# Fitting a helical minibinder to a hemerythrin-like protein

How do you grip a surface where oily and charged side chains lie side by side? The target, a hemerythrin-like domain-containing protein from Sphingomonas, offers a largely helical face that mixes methionine, valine and isoleucine with arginine and glutamate. A binder must cover the nonpolar groups without stranding the charges away from water.

Target sequence: MTSSIDTAKNAIEQQHAAIVDCCAMLVSQLRPDVSIEEIGKARMRLAKLLHDNVIAEEAAINGPIRRLPTAKRPLHFVDLGAEAADLRRRYTEHVGLWSIPAISEDREGYAVSVRALVAALSGHLSRKRAALPGWWRAIAHL

The starting design has 71 residues and meets this face with two helices: MKKEKKEKLKKIKKKQAEDVEKAKKAIEKAEKEAESSGSDGAPFILENATFLLVAIILFNDYIMYKKILKQ

In silico complex, binder last:
Amino acid sequence: MTSSIDTAKNAIEQQHAAIVDCCAMLVSQLRPDVSIEEIGKARMRLAKLLHDNVIAEEAAINGPIRRLPTAKRPLHFVDLGAEAADLRRRYTEHVGLWSIPAISEDREGYAVSVRALVAALSGHLSRKRAALPGWWRAIAHL
Amino acid sequence: MKKEKKEKLKKIKKKQAEDVEKAKKAIEKAEKEAESSGSDGAPFILENATFLLVAIILFNDYIMYKKILKQ
């Protein structure tokens, strides 16, 4: 029988994989022959994936861990949270700079920006994946 | 025609920058409210609002740009 924690764990793992796949798609679309329509759709998909993932992680991970005293919170919870906040600011700034007309006018600048953002997000997810077993153990003891 | 299309594209860029600035201010306000209240739900509201607002901004940018391309 799959527990509630196991269900959430599987869902979040699938969301991380989908985000990584969408990031790879954004990078693959930096070729000059890719239409603005395809680029726009992939950008909207990433935003939705990030939105759904935040909801799931807040409910299943971050909310429960915040109920622990600060001294009992698992390793890297605070610093990965700060990293996520920094990524949120960088992502929002990226979107503000790179409207579709702006991308059309400077695809090379967009490519540099996308590669940096994707690298930071992928690195964050990799570090979170390494930390998650400890976080799930902490949650299971609530 | 070419001048008119350029002006419409300039307006799209301006609109997106303004929408992002509004989103930043809304997020900043939510952060200050979370600090003063000590609410357990405030980080969730902040994270949810950020990505939802960005999704809306990207959708509107896509739709407006496509309307100009159809002309």

Every structure and outcome here is computed, and none has been tested by experiment. Each candidate is built on the running best, initially the starting design, and mutations always refer to the binder.

## Q16W, V20L and Y62K

Q16 hydrogen-bonds to the backbone of target V95, V20 touches target T92, V95 and G96, and Y62 lies against target E37, G40, K41, M44 and I100. With Q16W, V20L and Y62K, is predicted binding better, worse or the same?

Far worse. The model cannot place the binder reliably. Crowding or the loss of an aromatic ring could be responsible, but no single mutation can be blamed.

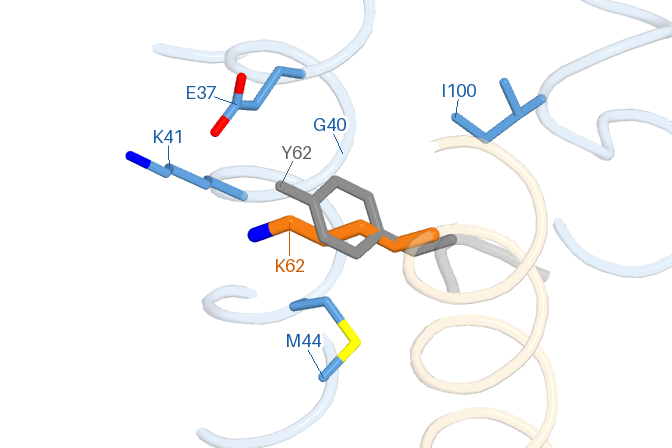
Y62K beside target E37, G40, K41, M44 and I100, with the old side chain gray, the new one orange and target residues blue. In every panel, a dashed line is a polar contact in that particular model; only those that persist from model to model count as bonds in the text.

## Y62F

Y62F removes only the hydroxyl from that ring near target E37 and M44. Is the target held more firmly?

No, less firmly, by prediction. Phenylalanine keeps the same neighbors, so contacts do not explain the drop. Perhaps a hydroxyl suits a spot bordered by charges.

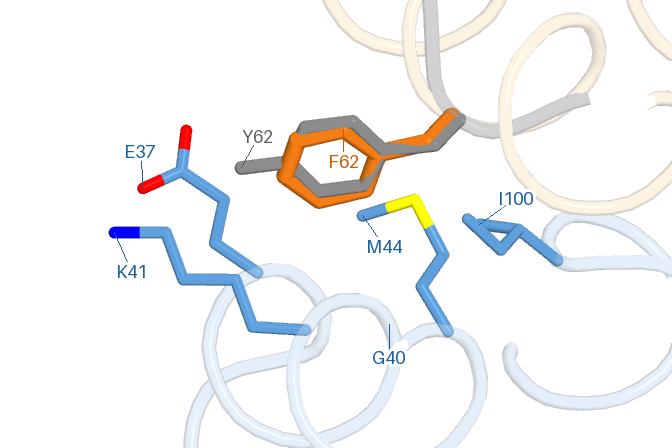
Y62F with target E37, G40, K41, M44 and I100.

## D61E

D61 touches target S99 and I100 and hydrogen-bonds to the latter's backbone. What would you anticipate from the longer acid of D61E?

Essentially no predicted change. Glutamate preserves those interactions, while binder Y65 loses a hydrogen bond to target S104. Either acid seems to fit, and aspartate stays.

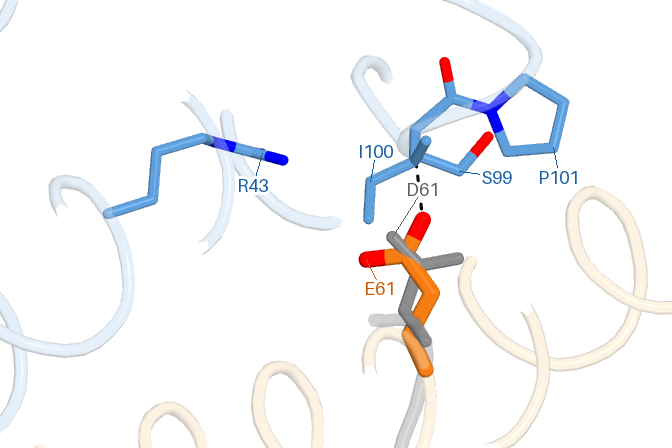
D61E with target R43, S99, I100 and P101.

## Q16S

Q16 reaches the backbone of target V95 and rests against target S99. Does Q16S give the target a stronger partner?

No, a much weaker one is predicted, with no dependable bound arrangement. Serine can hydrogen-bond, but is probably too short to span this gap.

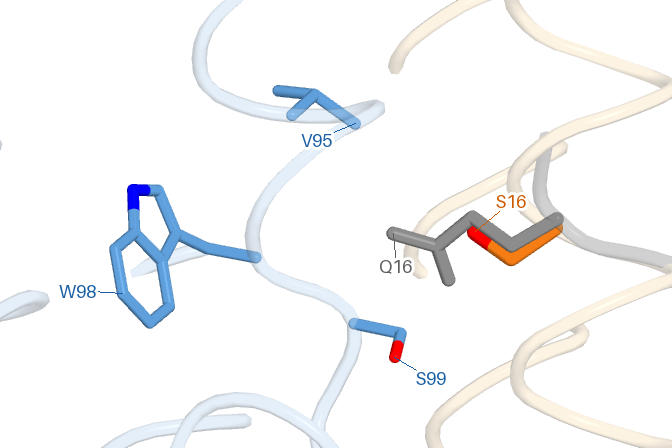
Q16S with target V95, W98 and S99.

## L52A

L52 leans on target H51. Is L52A likely to gain or lose affinity?

It is predicted to lose. Alanine only grazes the histidine, and the lost cover apparently outweighs new links from binder F51 to target R88 and binder Y62 to target E37.

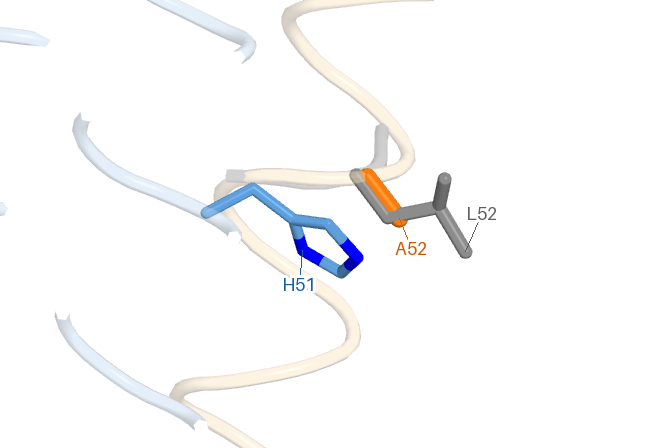
L52A beside target H51.

## L46K

L46 just brushes target R88. Where does L46K stand relative to the running best?

Behind it in predicted binding. Lysine brings its positive charge close to the arginine's, so repulsion is a likely cause. Binder Y62 also loses touch with target G40.

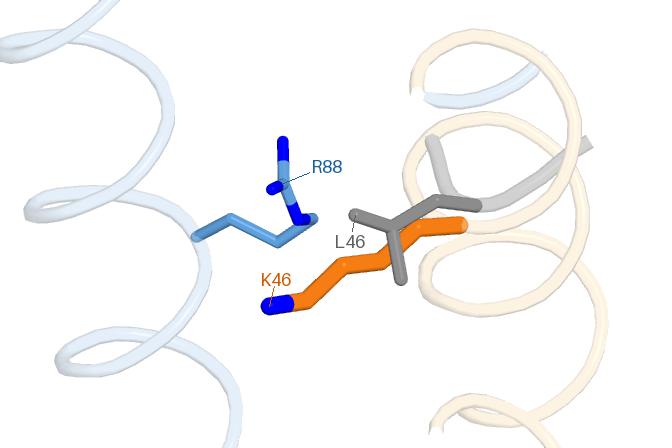
L46K beside target R88.

## D40Y, F51L and L52M

D40, in the binder's loop, skims target R66. F51 nestles among target L50, H51, V54 and Y91, and L52 meets target H51. Do D40Y, F51L and L52M make binding better, worse or the same?

Worse, in the model. Tyrosine reaches target G63 and R66 and methionine keeps the histidine contact, but leucine misses target L50. Binder E47 and T50 also slip from target V54 and R88, respectively. Poorer filling at position 51 is plausible, though untested alone.

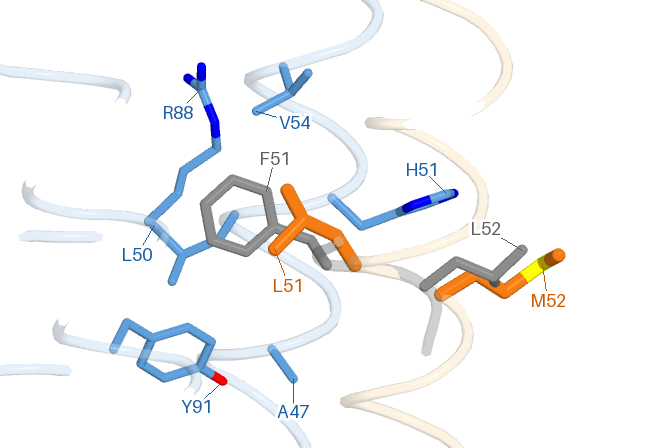
F51L and L52M with target L50, H51, V54 and Y91.

## T50D

Binder T50 sits against target R88. Does T50D hold the target more firmly?

No, far less firmly by prediction, and no convincing complex emerges. An acid beside an arginine sounds attractive, but this spot may be too enclosed to repay stripping water from a carboxylate.

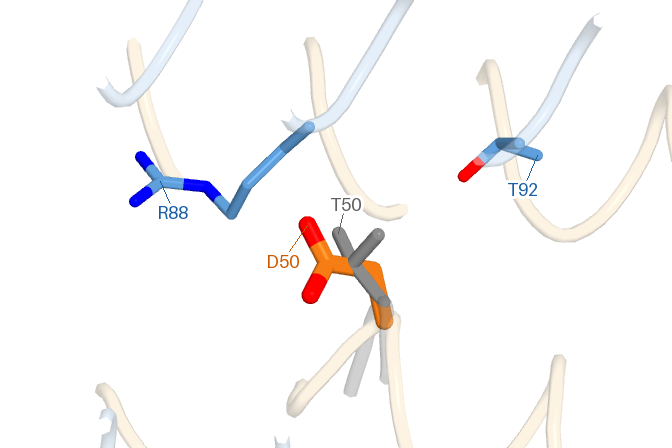
T50D with target R88 and T92.

## L58S

Binder L58 fits against target R43, M44 and V95. What would you expect from L58S?

A steep predicted decline, with the binder's placement left uncertain. Small, polar serine presumably cannot replace leucine's hydrophobic bulk.

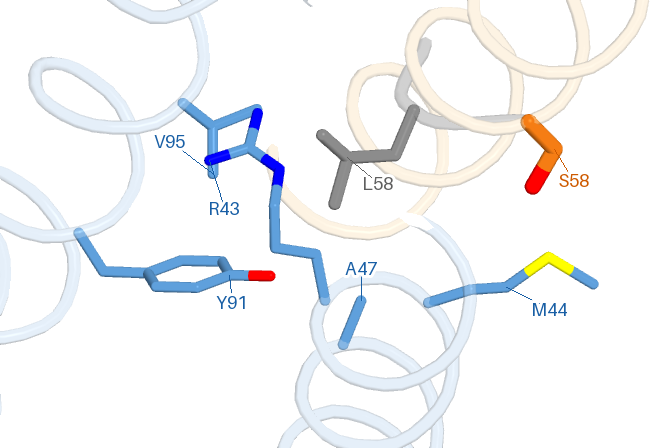
L58S with target R43, M44, A47, Y91 and V95.

## Q16H, E47D and F51Y

Q16 bonds to the backbone of target V95, E47 touches target V54, and F51 contacts target L50, H51, V54 and Y91. Do Q16H, E47D and F51Y give the target a stronger partner?

Yes, a much stronger one is predicted, and all three carry forward. Histidine keeps the backbone bond and adds contact with target G96, aspartate forms a salt bridge with target R88, and tyrosine retains the old ring's neighbors. The salt bridge is an appealing explanation, but the three mutations cannot be separated.

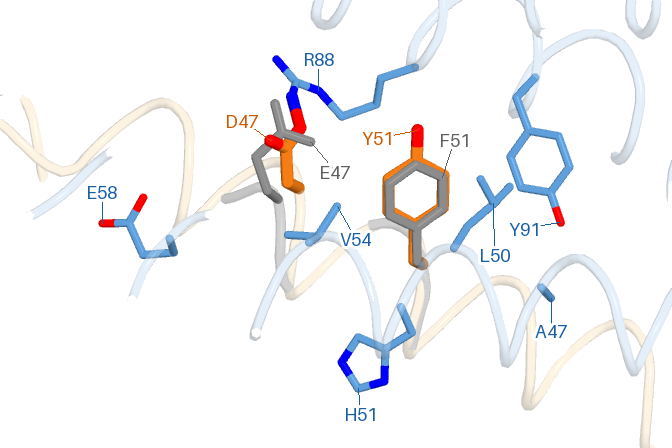
F51Y and E47D with target L50, H51, V54, R88 and Y91.

## L46Y

In this running best, L46 rests against target R88. Should L46Y gain or lose affinity?

The prediction is a loss. Tyrosine finds no lasting partner, and binder F44 loses target V54 and I55. Those losses seem to outweigh new bonds from binder Y62 and K66 to target E37.

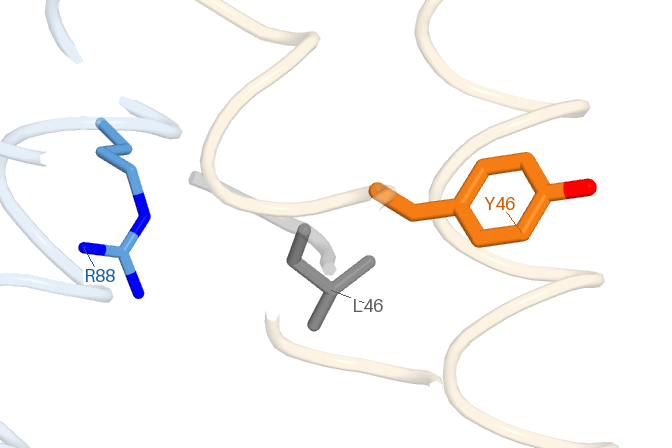
L46Y near target R88.

## F44M, L58N and Y65F

F44 covers target V54, I55 and E58, L58 meets target R43, M44 and V95, and Y65 touches target I36, I100 and P101. Where do F44M, L58N and Y65F leave the design?

Far behind in predicted binding, without a trustworthy docked structure. Given the serine result, polar asparagine at 58 is the natural suspect, although the other mutations may contribute.

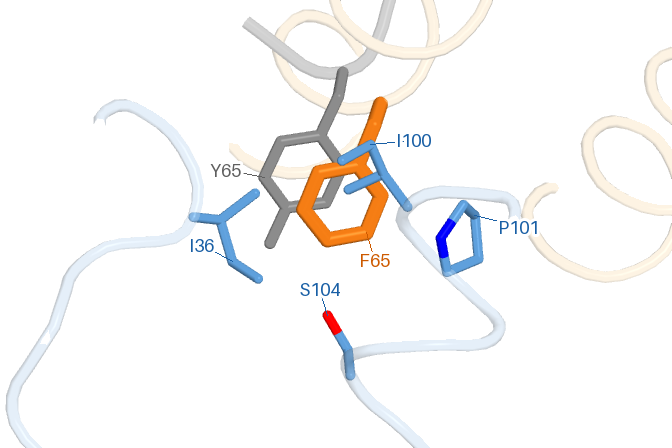
Y65F with target I36, I100, P101 and S104.

## K24G

K24 touches target T92. Is K24G better, worse or the same?

About the same, as modelled. Glycine gives up the contact, while binder Y51 picks up target R88. The lysine appears to contribute little, but it stays.

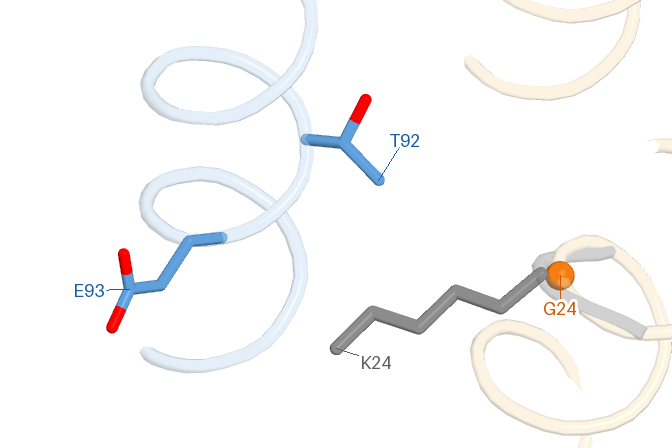
K24G with target T92 and E93.

## F44H, L46Y and L69M

F44 lies over target V54, I55 and E58, L46 meets target R88, and L69 grazes target E37. Do F44H, L46Y and L69M tighten the hold?

No, the predicted hold is about as firm, and none is kept. Histidine hydrogen-bonds to target R66, while tyrosine and methionine make no persistent contact. Binder N48 loses its bond to target H51, and binder D47 nears the like-charged target E58. Since L46Y alone did harm, its companions may be compensating.

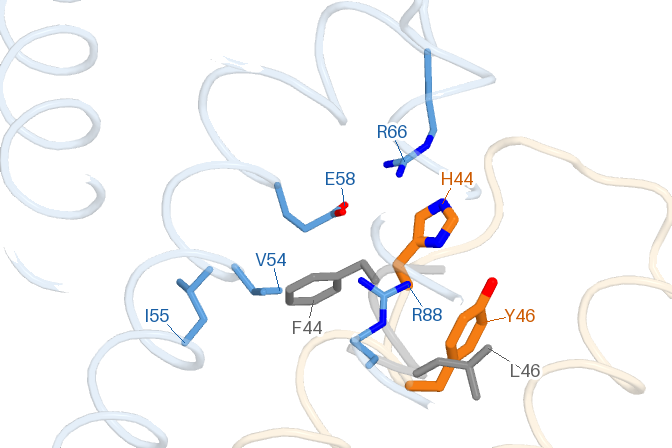
F44H and L46Y with target V54, I55, E58, R66 and R88.

## L58D

L58D puts an acid where leucine touches target R43, M44 and V95. What do you anticipate?

A sharp decline in predicted binding, and no well-defined complex. As with serine and asparagine, the loss of nonpolar surface fits the result, and the nearby arginine apparently cannot make up for it.

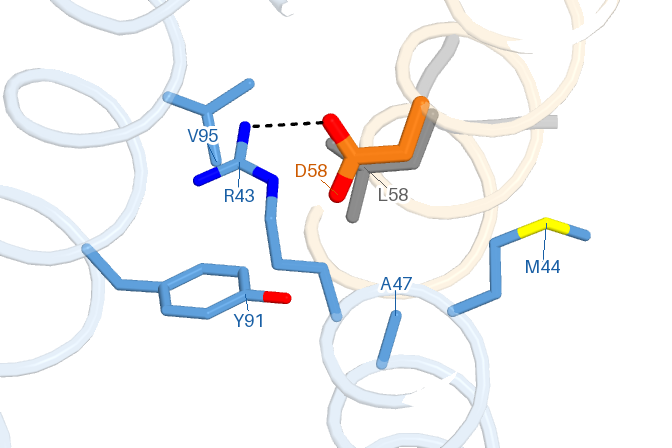
L58D with target R43, M44, A47, Y91 and V95.

## D61W

D61 touches target S99 and bonds to the backbone of target I100. Does D61W make a stronger partner?

No, a far weaker one in the model. Tryptophan keeps only the serine contact, and binder H16 and Y62 lose target G96 and I100, respectively. The bulky ring forfeits the backbone bond and may wedge the surfaces apart.

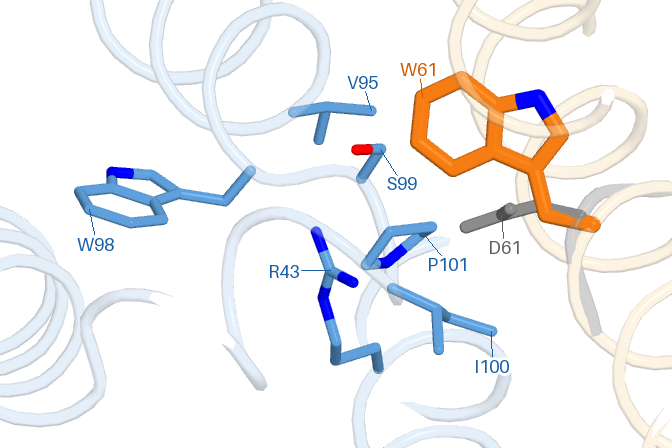
D61W with target R43, S99, I100 and P101.

## G41E

Binder G41, at the start of the second helix, has only a glancing contact with target R66. Will G41E gain or lose affinity?

It is predicted to gain, and it joins the running best. Glutamate merely skirts target E58 and R66, so direct contact explains little. It may stabilize the helix, whose first turn favors acids. Far away, binder Y62 gains a hydrogen bond and binder K66 a salt bridge to target E37, though both also appeared with the weaker L46Y.

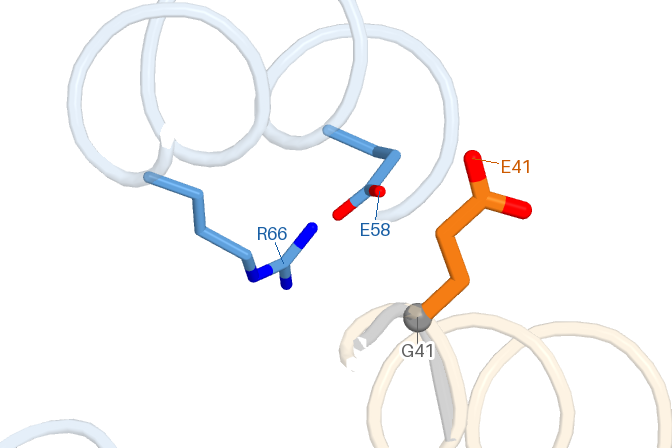
G41E with target E58 and R66.

## D61E

D61 still touches target S99 and bonds to the backbone of target I100. In this changed background, where does D61E stand?

Ahead in predicted binding, and it is kept. Glutamate preserves both interactions. Binder Y51 gains target R88, while binder L58 and Y62 lose target V95 and I100, respectively. These shifts offer no clear explanation, but the earlier neutral result suggests that this mutation's value depends on the rest of the design.

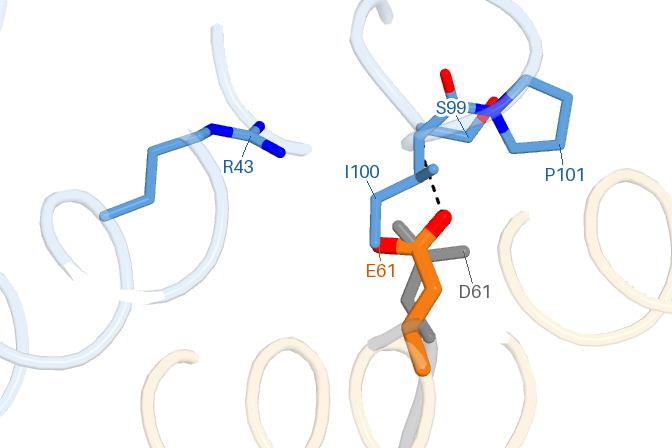
D61E with target R43, S99, I100 and P101.

## What this target wants

The best design overall carries Q16H, G41E, E47D, F51Y and D61E: MKKEKKEKLKKIKKKHAEDVEKAKKAIEKAEKEAESSGSDEAPFILDNATYLLVAIILFNEYIMYKKILKQ

Its modelled interface is confident, and its predicted binding is far better than that of the starting design.

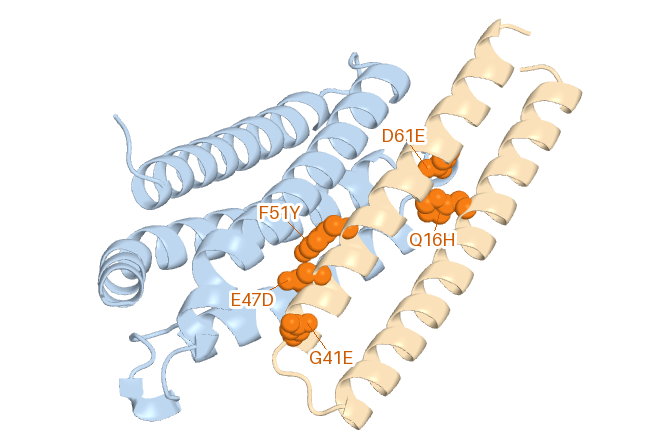
The final complex, with the target pale blue, the binder pale orange and side chains that differ from the start as orange spheres.

The predictions favor a nonpolar center on the binder's second helix: leucine at 58 against target R43 and M44, leucine at 52 on target H51, and probably an aromatic ring at 51 beside target L50, V54 and Y91. At binder position 62, they prefer tyrosine, whose hydroxyl can reach target E37.

They also favor polar groups that reach the target's backbone: histidine or glutamine at binder position 16 for target V95, and an acid at 61, ultimately glutamate, for target I100. Near target R88, the preferred combination has binder D47 forming the salt bridge while binder L46 and T50 remain uncharged. Glutamate at binder position 41 helps despite little direct contact.

The modelled results argue against small polar or charged residues at binder position 58, serine at 16, alanine at 52, tryptophan at 61, lysine or a lone tyrosine substitution at 46, and aspartate at 50. A nearby arginine is not reason enough to add an acid, because the exact position appears to matter as much as the charge.